# Shaping a minibinder for a DUF2703 domain-containing protein

The target is a DUF2703 domain-containing protein, or possibly one domain of it, from unclassified Acidobacteriota. Its site comprises one face of a helix, the preceding loop and nearby strand residues.

Target sequence: MRIEVLYVAECPHLPAALVQLNQVLAAEGIQADVRRILVEDEEMAQQLQFRGSPTIRINGRDIAEESEEPQGHSSSYGLTCRLYPGNKAGAPSLELIRRAVREARRGTDS

Starting minibinder, 87 residues: NELEEALRILRELYKLAKEKAKKEGNEKALEYIEAFFEFLLEDEENIRYFDEEVFEWFFGFLRKFGGFSEEEKELIEKFRELLKRLN

Predicted complex (target, then binder):
Amino acid sequence: MRIEVLYVAECPHLPAALVQLNQVLAAEGIQADVRRILVEDEEMAQQLQFRGSPTIRINGRDIAEESEEPQGHSSSYGLTCRLYPGNKAGAPSLELIRRAVREARRGTDS
Amino acid sequence: NELEEALRILRELYKLAKEKAKKEGNEKALEYIEAFFEFLLEDEENIRYFDEEVFEWFFGFLRKFGGFSEEEKELIEKFRELLKRLN
Repeated sequence: MRIEVLYVAECPHLPAALVQLNQVLAAEGIQADVRRILVEDEEMAQQLQFRGSPTIRINGRDIAEESEEPQGHSSSYGLTCRLYPGNKAGAPSLELIRRAVREARRGTDS
Repeated sequence: NELEEALRILRELYKLAKEKAKKEGNEKALEYIEAFFEFLLEDEENIRYFDEEVFEWFFGFLRKFGGFSEEEKELIEKFRELLKRLN
């Protein structure tokens, strides 16, 4: 399982995202390759389709993105903070991360 | 116990960092400081998953807001050692 955490240098929510990811991986008994990727400028944000800091991707898939984006028109990429439903902090909730990790593990068990 | 001592140190570091940001009138730094410390203090179990990599990022980030006094450096090192035992 490959996990990527994309962030901007001024993101105050990165530590919270990392702590919550560590907790889920420990609870699920998963050894994962976690890489932190600093998104340095707008060009990089566009190239990575970066929707804001922090973003967690598991095996290339954004944990907060719905599986369908057929038009892809309403997406905004840039050096910005990201909003996560059901969490006041600008970081993915523990439940969102846990669900995404479990889904990725089930995909490899098929 | 070690968790209680780690939390006491974390609260002292929060107080010191917040006072420094307020004294400098740095509202952005204050927002960042409050976001980090409030998350960690919201649930005492969060500290158990605060590993060495997150530690280096967090305190590296805080250093940008005026550096650390000798008192702060001592507290940070004590906190680091406690985290190693709690993880």

On the target, the loop includes Glu10 to Pro12, the helical face runs from His13 to Ala26, and the strands supply Tyr7 and Arg36. All structures and binding effects here are model predictions, not experimental results. Each step changes the binder, starting from and compared with the best design so far.

## The target's helix and its prolines

What does Tyr49Asn do? Predicted affinity falls. The binder's Tyr49 rests against target Val19, Asn22 and Gln23, with a backbone hydrogen bond to Asn22. With asparagine the model cannot place the binder reliably, so there are no new contacts to interpret. Tyrosine stays.

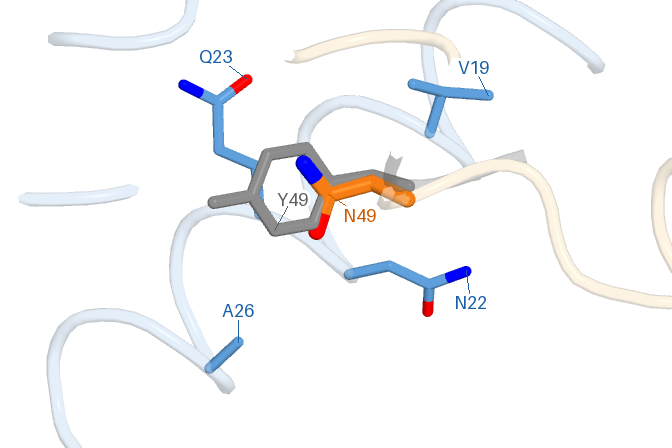
Tyr49Asn near target Val19, Asn22, Gln23 and Ala26, with the old side chain gray, the new one orange and target residues blue. The close-ups each come from a single predicted structure, whose polar contacts are dashed; only those that persist from model to model count as bonds in the text.

How does Phe36Val fare? The design is more likely to bind, by the model, and the change is kept. Phe36 touches target Pro15, whereas valine meets Pro12. The binder's Ala35 and Trp57 also reach Pro12, and its Lys64 hydrogen-bonds to the backbone of target Ala9. A smaller side chain may let the binder's second helix settle nearer the loop.

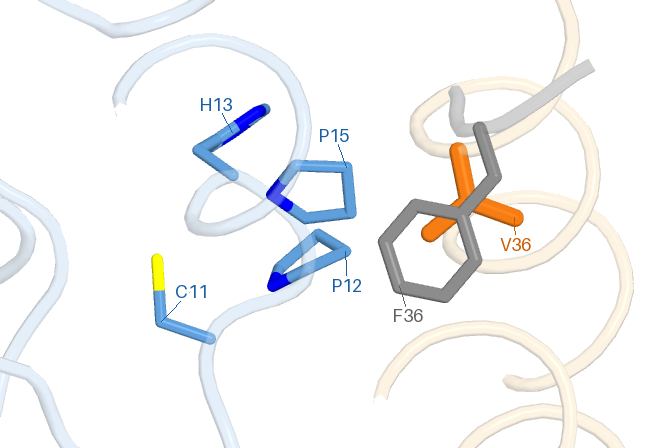
Phe36Val beside target Cys11, Pro12, His13 and Pro15.

What happens with Tyr32Phe and Val54Ile together? The pair is expected to help, and both carry forward. Without its hydroxyl, the ring at 32 extends its contact from target Pro12 to Glu10 and Cys11. Ile54, in the fourth helix, covers target Pro15 and Leu18 as valine does.

Elsewhere, binder Val36 shifts from target Pro12 to Pro15, while binder Trp57 and Phe61 leave Pro12. The binder's Phe50 gains target Val19, and its Asp51 forms a salt bridge with target Arg36. Greasier side chains plausibly suit these prolines and leucine, but neither change can be credited alone.

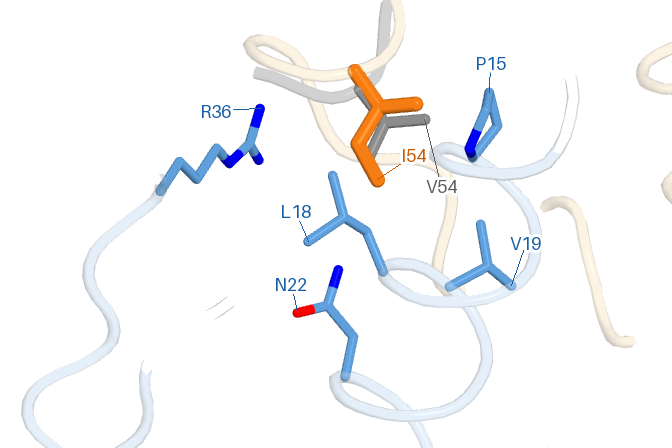
Val54Ile among target Pro15, Leu18, Val19, Asn22 and Arg36.

## The far end of the helix and the neighboring strand

What follows from Tyr49Arg, in the binder's third helix? It is computed to be unfavorable and is dropped. Arginine keeps tyrosine's partners and backbone hydrogen bond. Binder Glu45 gains target Gln23, while binder Phe32 loses target Glu10. A flexible, charged chain may cover the target helix less well than a flat ring.

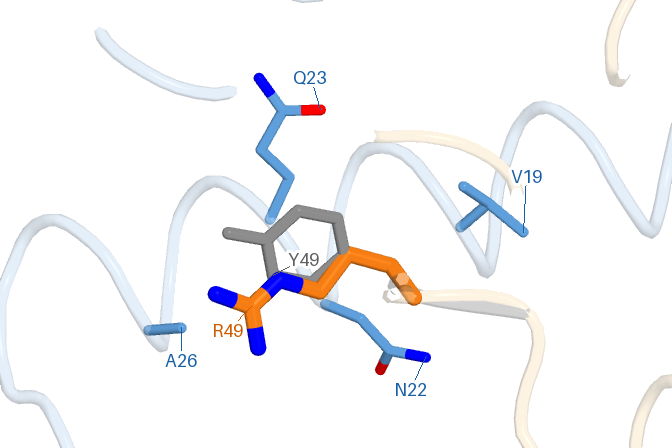
Tyr49Arg facing target Val19, Asn22, Gln23 and Ala26.

Does shortening an acid with Glu53Asp matter? Predicted affinity is about the same, so glutamate remains. Glu53 lies against target Arg36 and forms a salt bridge with it, while aspartate makes a backbone hydrogen bond instead. That salt bridge appears replaceable.

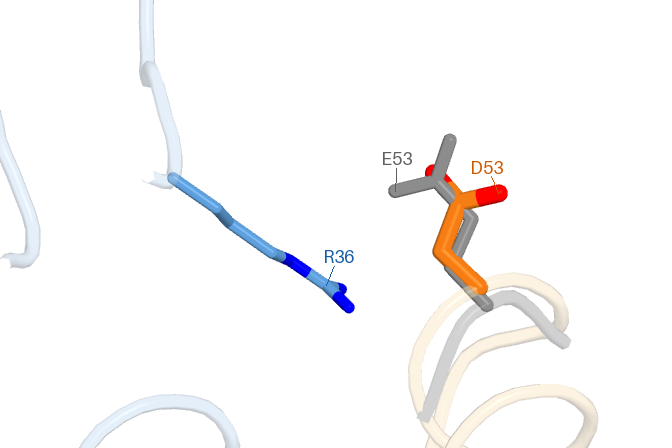
Glu53Asp next to target Arg36.

What about the neutral amide of Tyr49Gln? It is expected to hurt, and Tyr49 is retained. Glutamine still touches target Val19, Asn22 and Gln23 and preserves the backbone hydrogen bond. The contacts alone do not explain the result, though the ring's broad surface may be missed.

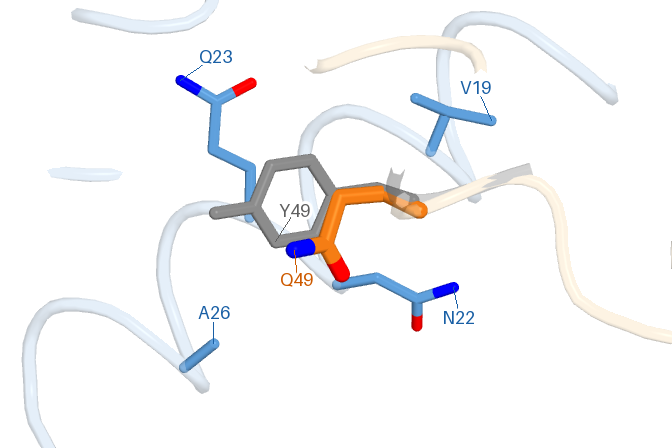
Tyr49Gln alongside target Val19, Asn22, Gln23 and Ala26.

## The loop edge and the middle of the helix

How does the design respond to Phe61Thr? Predicted affinity rises, and threonine joins the best design so far. Both side chains touch target Glu10, but now the binder's Trp57 and Phe65 do too. A small polar residue may suit this charged neighbor and give the rest of the fourth helix room to approach.

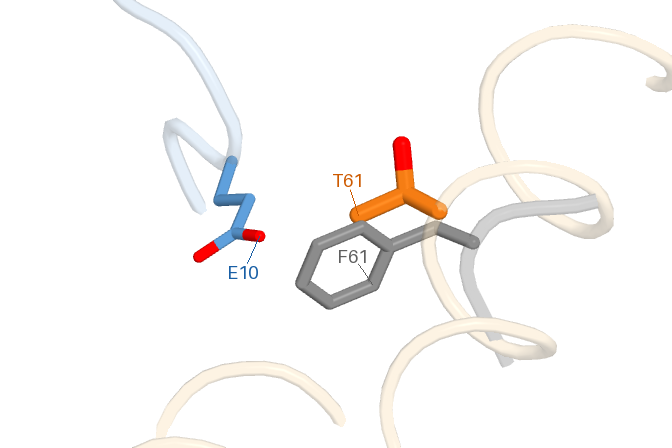
Phe61Thr beside target Glu10.

What comes of combining Phe39Val with Glu53Lys? By the model, the design is far less likely to bind, and neither is kept. Phe39, in the second helix, spans target Ala16, Val19 and Gln20, but valine reaches only Ala16. Lys53 trades the packing and salt bridge with target Arg36 for a backbone hydrogen bond, and brings like charges together. Either change could contribute.

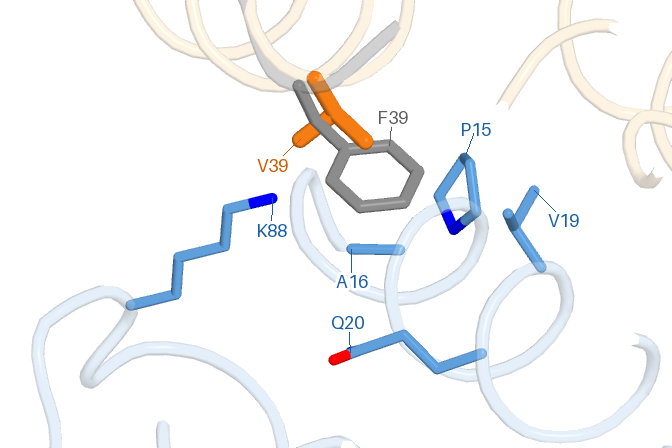
Phe39Val with target Pro15, Ala16, Val19, Gln20 and Lys88.

What if Tyr49Phe removes only the hydroxyl? The computed effect is roughly neutral, and tyrosine stays. Phenylalanine keeps the contacts with target Val19, Asn22 and Gln23, including the backbone hydrogen bond. This suggests that the ring is the useful part.

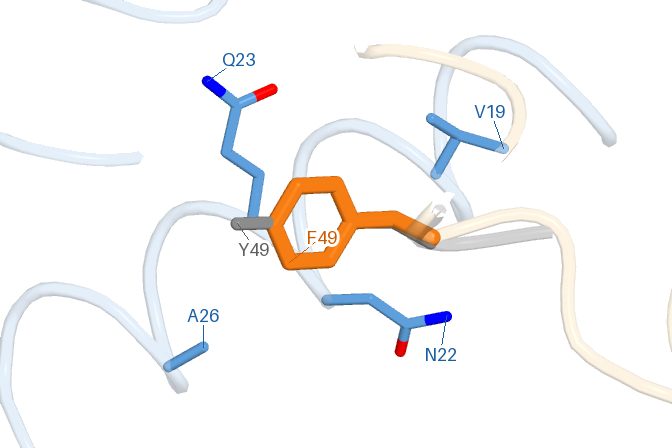
Tyr49Phe against target Val19, Asn22, Gln23 and Ala26.

How does Phe39Ile do on its own? Predicted affinity falls sharply, so Phe39 remains. Like valine, isoleucine holds target Ala16 but loses Val19 and Gln20. Being hydrophobic seems insufficient here without the ring's reach.

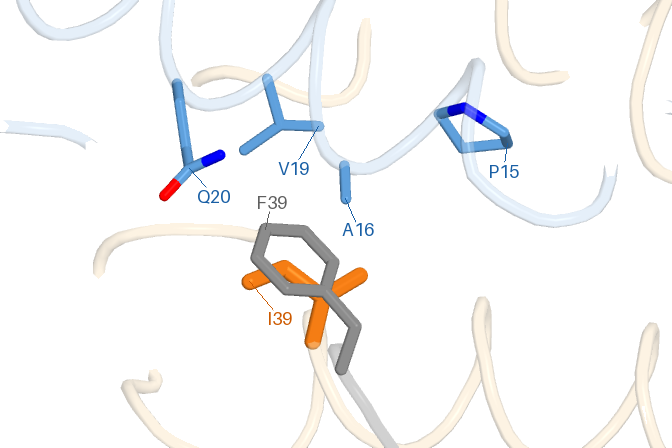
Phe39Ile near target Pro15, Ala16, Val19 and Gln20.

What is the effect of Phe50Asn, in a binder loop? The change is computed to be unfavorable and is set aside. Phenylalanine leans on target Val19, which asparagine only grazes, and binder Tyr49 loses Val19 as well. Binder Val36 gains target Pro12 and binder Glu53 adds a backbone hydrogen bond to target Arg36, but these apparently cannot offset uncovering a hydrophobic spot.

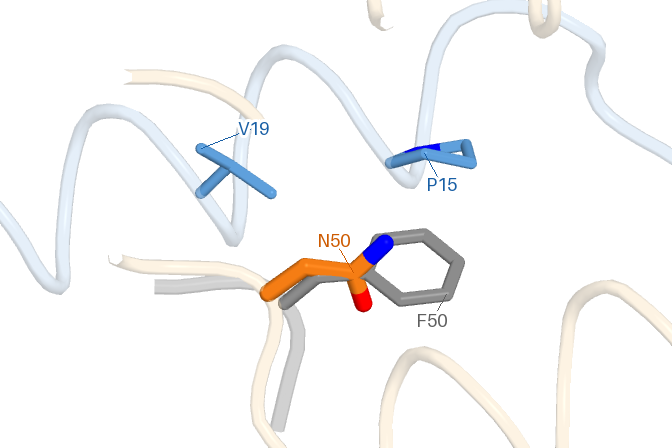
Phe50Asn beside target Pro15 and Val19.

How does Tyr49Gln behave now that Thr61 is present? It is expected to hurt greatly and is again discarded. Glutamine touches target Val19 and hydrogen-bonds to Asn22, but loses Gln23. Binder Phe50 leaves Val19, Phe39 exchanges target Gln20 for Pro15, and Val36 moves from target Pro15 to Pro12. Although binder Trp57 gains a hydrogen bond to the backbone of target Ala9, the pattern suggests a drift away from the helix.

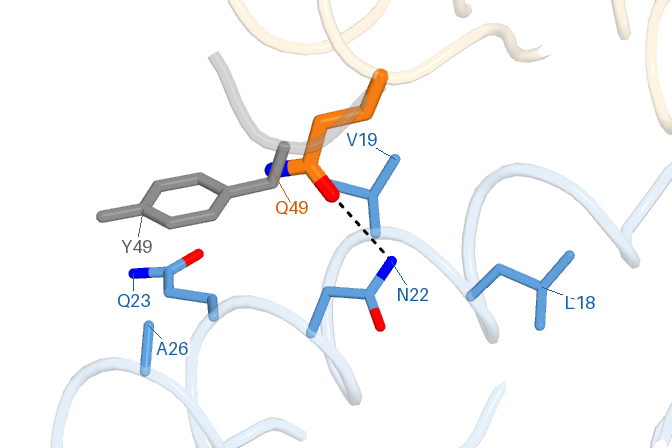
Tyr49Gln among target Leu18, Val19, Asn22, Gln23 and Ala26.

And Tyr49Leu paired with Phe65Asn? This step is computed to be strongly unfavorable, and both are dropped. Leucine sits on target Pro15, Leu18 and Val19, abandoning Asn22 and Gln23. Asn65 loses target Glu10 and finds no lasting partner. Binder Val36 again slips from Pro15 to Pro12, while Phe39 and Phe50 lose target Gln20 and Val19 respectively. The two changes' effects cannot be separated.

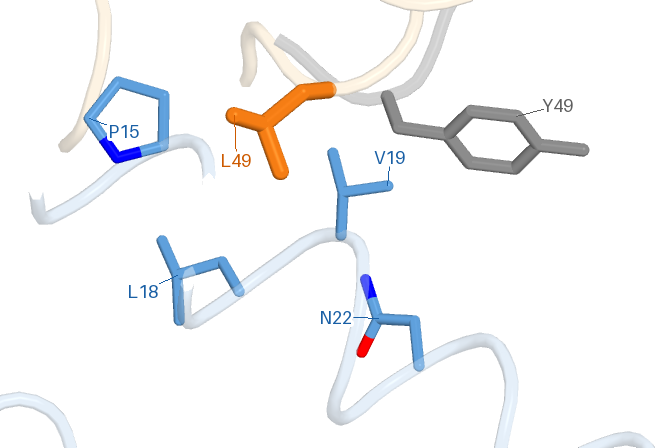
Tyr49Leu, with the old binder overlaid on the new pose, near target Pro15, Leu18, Val19 and Asn22.

## Around the loop and the polar rim

What do Glu31Met and Phe32Met bring? Predicted affinity hardly moves, and neither is adopted. Met31 settles onto target Pro12, which glutamate only brushes. Met32 keeps target Glu10 and Pro12 but loses Cys11, and binder Glu42 gains target Lys88. The gains and loss may cancel.

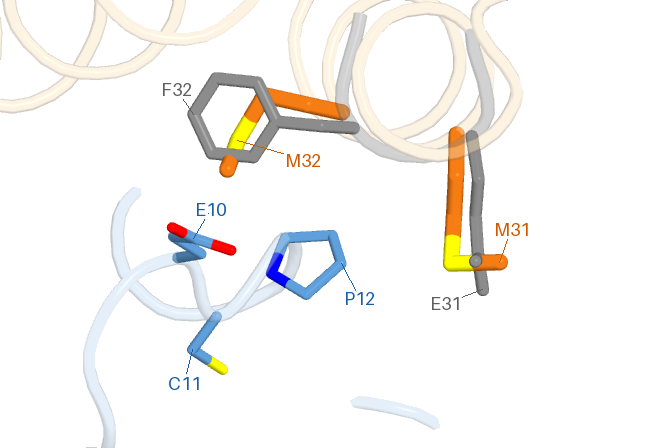
Glu31Met and Phe32Met by target Glu10, Cys11 and Pro12.

Where do Val36Met and Trp57Tyr lead? The model makes this design less likely to bind, so it is not kept. Position 36 moves from target Pro15 to Pro12. Tyr57 retains target Leu14 and Pro15, swaps Glu10 for Tyr7 and hydrogen-bonds to the backbone of Cys11. Binder Phe32 loses Cys11, and binder Phe65 loses Glu10. Either change might disturb the fit around the loop.

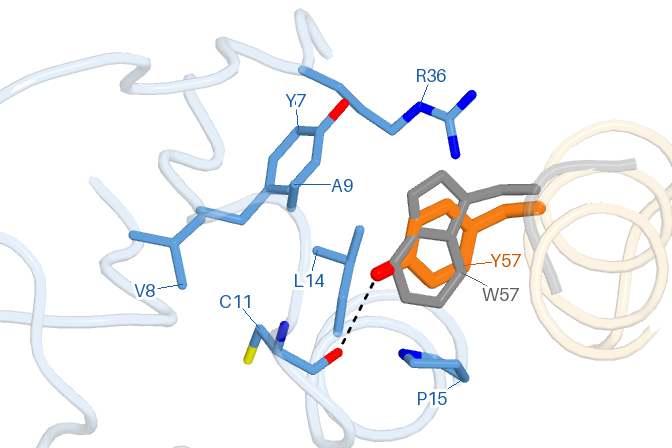
Trp57Tyr amid target Tyr7, Val8, Ala9, Cys11, Leu14, Pro15 and Arg36.

Does removing a charge with Asp51Asn make a difference? It is expected neither to help nor to hurt, and aspartate stays. This binder loop residue gives up its hydrogen bond to target Asn22, which it now merely skims, and its salt bridge with target Arg36. Such bonds may add little where water competes for them.

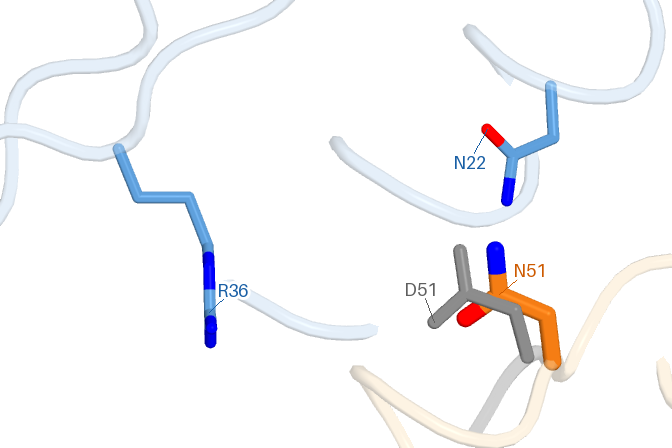
Asp51Asn near target Asn22 and Arg36.

What results from Asn46Val with Glu53Gln? Predicted affinity falls, and both are rejected. Asn46, in the third helix, rests on target Val19, but valine scarcely reaches it, and binder Tyr49 loses it too. Gln53 forfeits the salt bridge and most contact with target Arg36. Poorer cover of Val19 is a plausible cause, though neither change is tested alone.

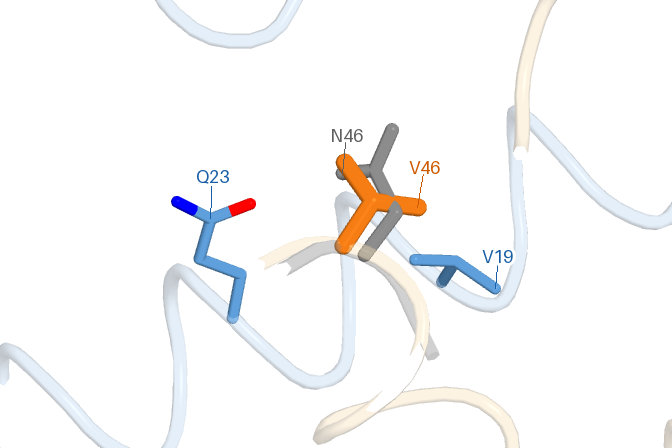
Asn46Val beside target Val19 and Gln23.

## The whole interface

The best design overall carries Tyr32Phe, Phe36Val, Val54Ile and Phe61Thr. By the model, it is far more likely to bind than the start, and its interface is predicted with confidence.

Final sequence: NELEEALRILRELYKLAKEKAKKEGNEKALEFIEAVFEFLLEDEENIRYFDEEIFEWFFGTLRKFGGFSEEEKELIEKFRELLKRLN

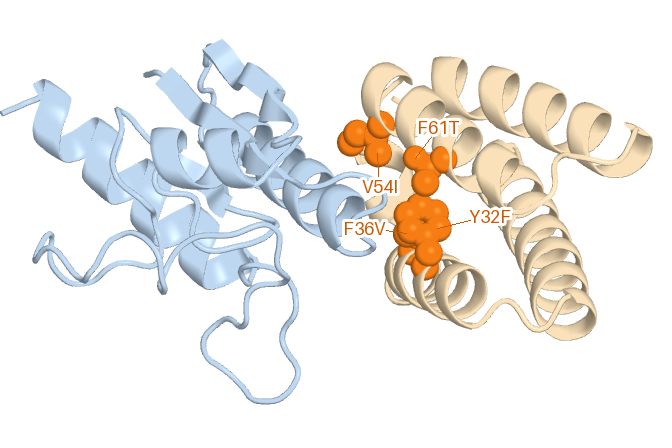
The final complex, with the target pale blue, the binder pale orange and side chains that differ from the start as orange spheres.

The predictions favor aromatic cover of the target helix around Val19. The binder's Phe39 spans target Ala16 to Gln20, Phe50 adds to the cover, and position 49 takes tyrosine or phenylalanine about equally. Shorter branched residues at 39, asparagine at 50, and amides or arginine at 49 are all expected to hurt.

Near the target's loop and prolines, the predictions favor small side chains at binder positions 36 and 61, valine and threonine, over phenylalanine. Hydrophobic Phe32 and Ile54 are favored as a pair, while Trp57 spans target Glu10, Leu14 and Pro15.

The binder's acids at 51 and 53 face target Arg36, and either salt bridge can be lost through a conservative change at little predicted cost. What the predictions favor most consistently is keeping the rings against the target's helix.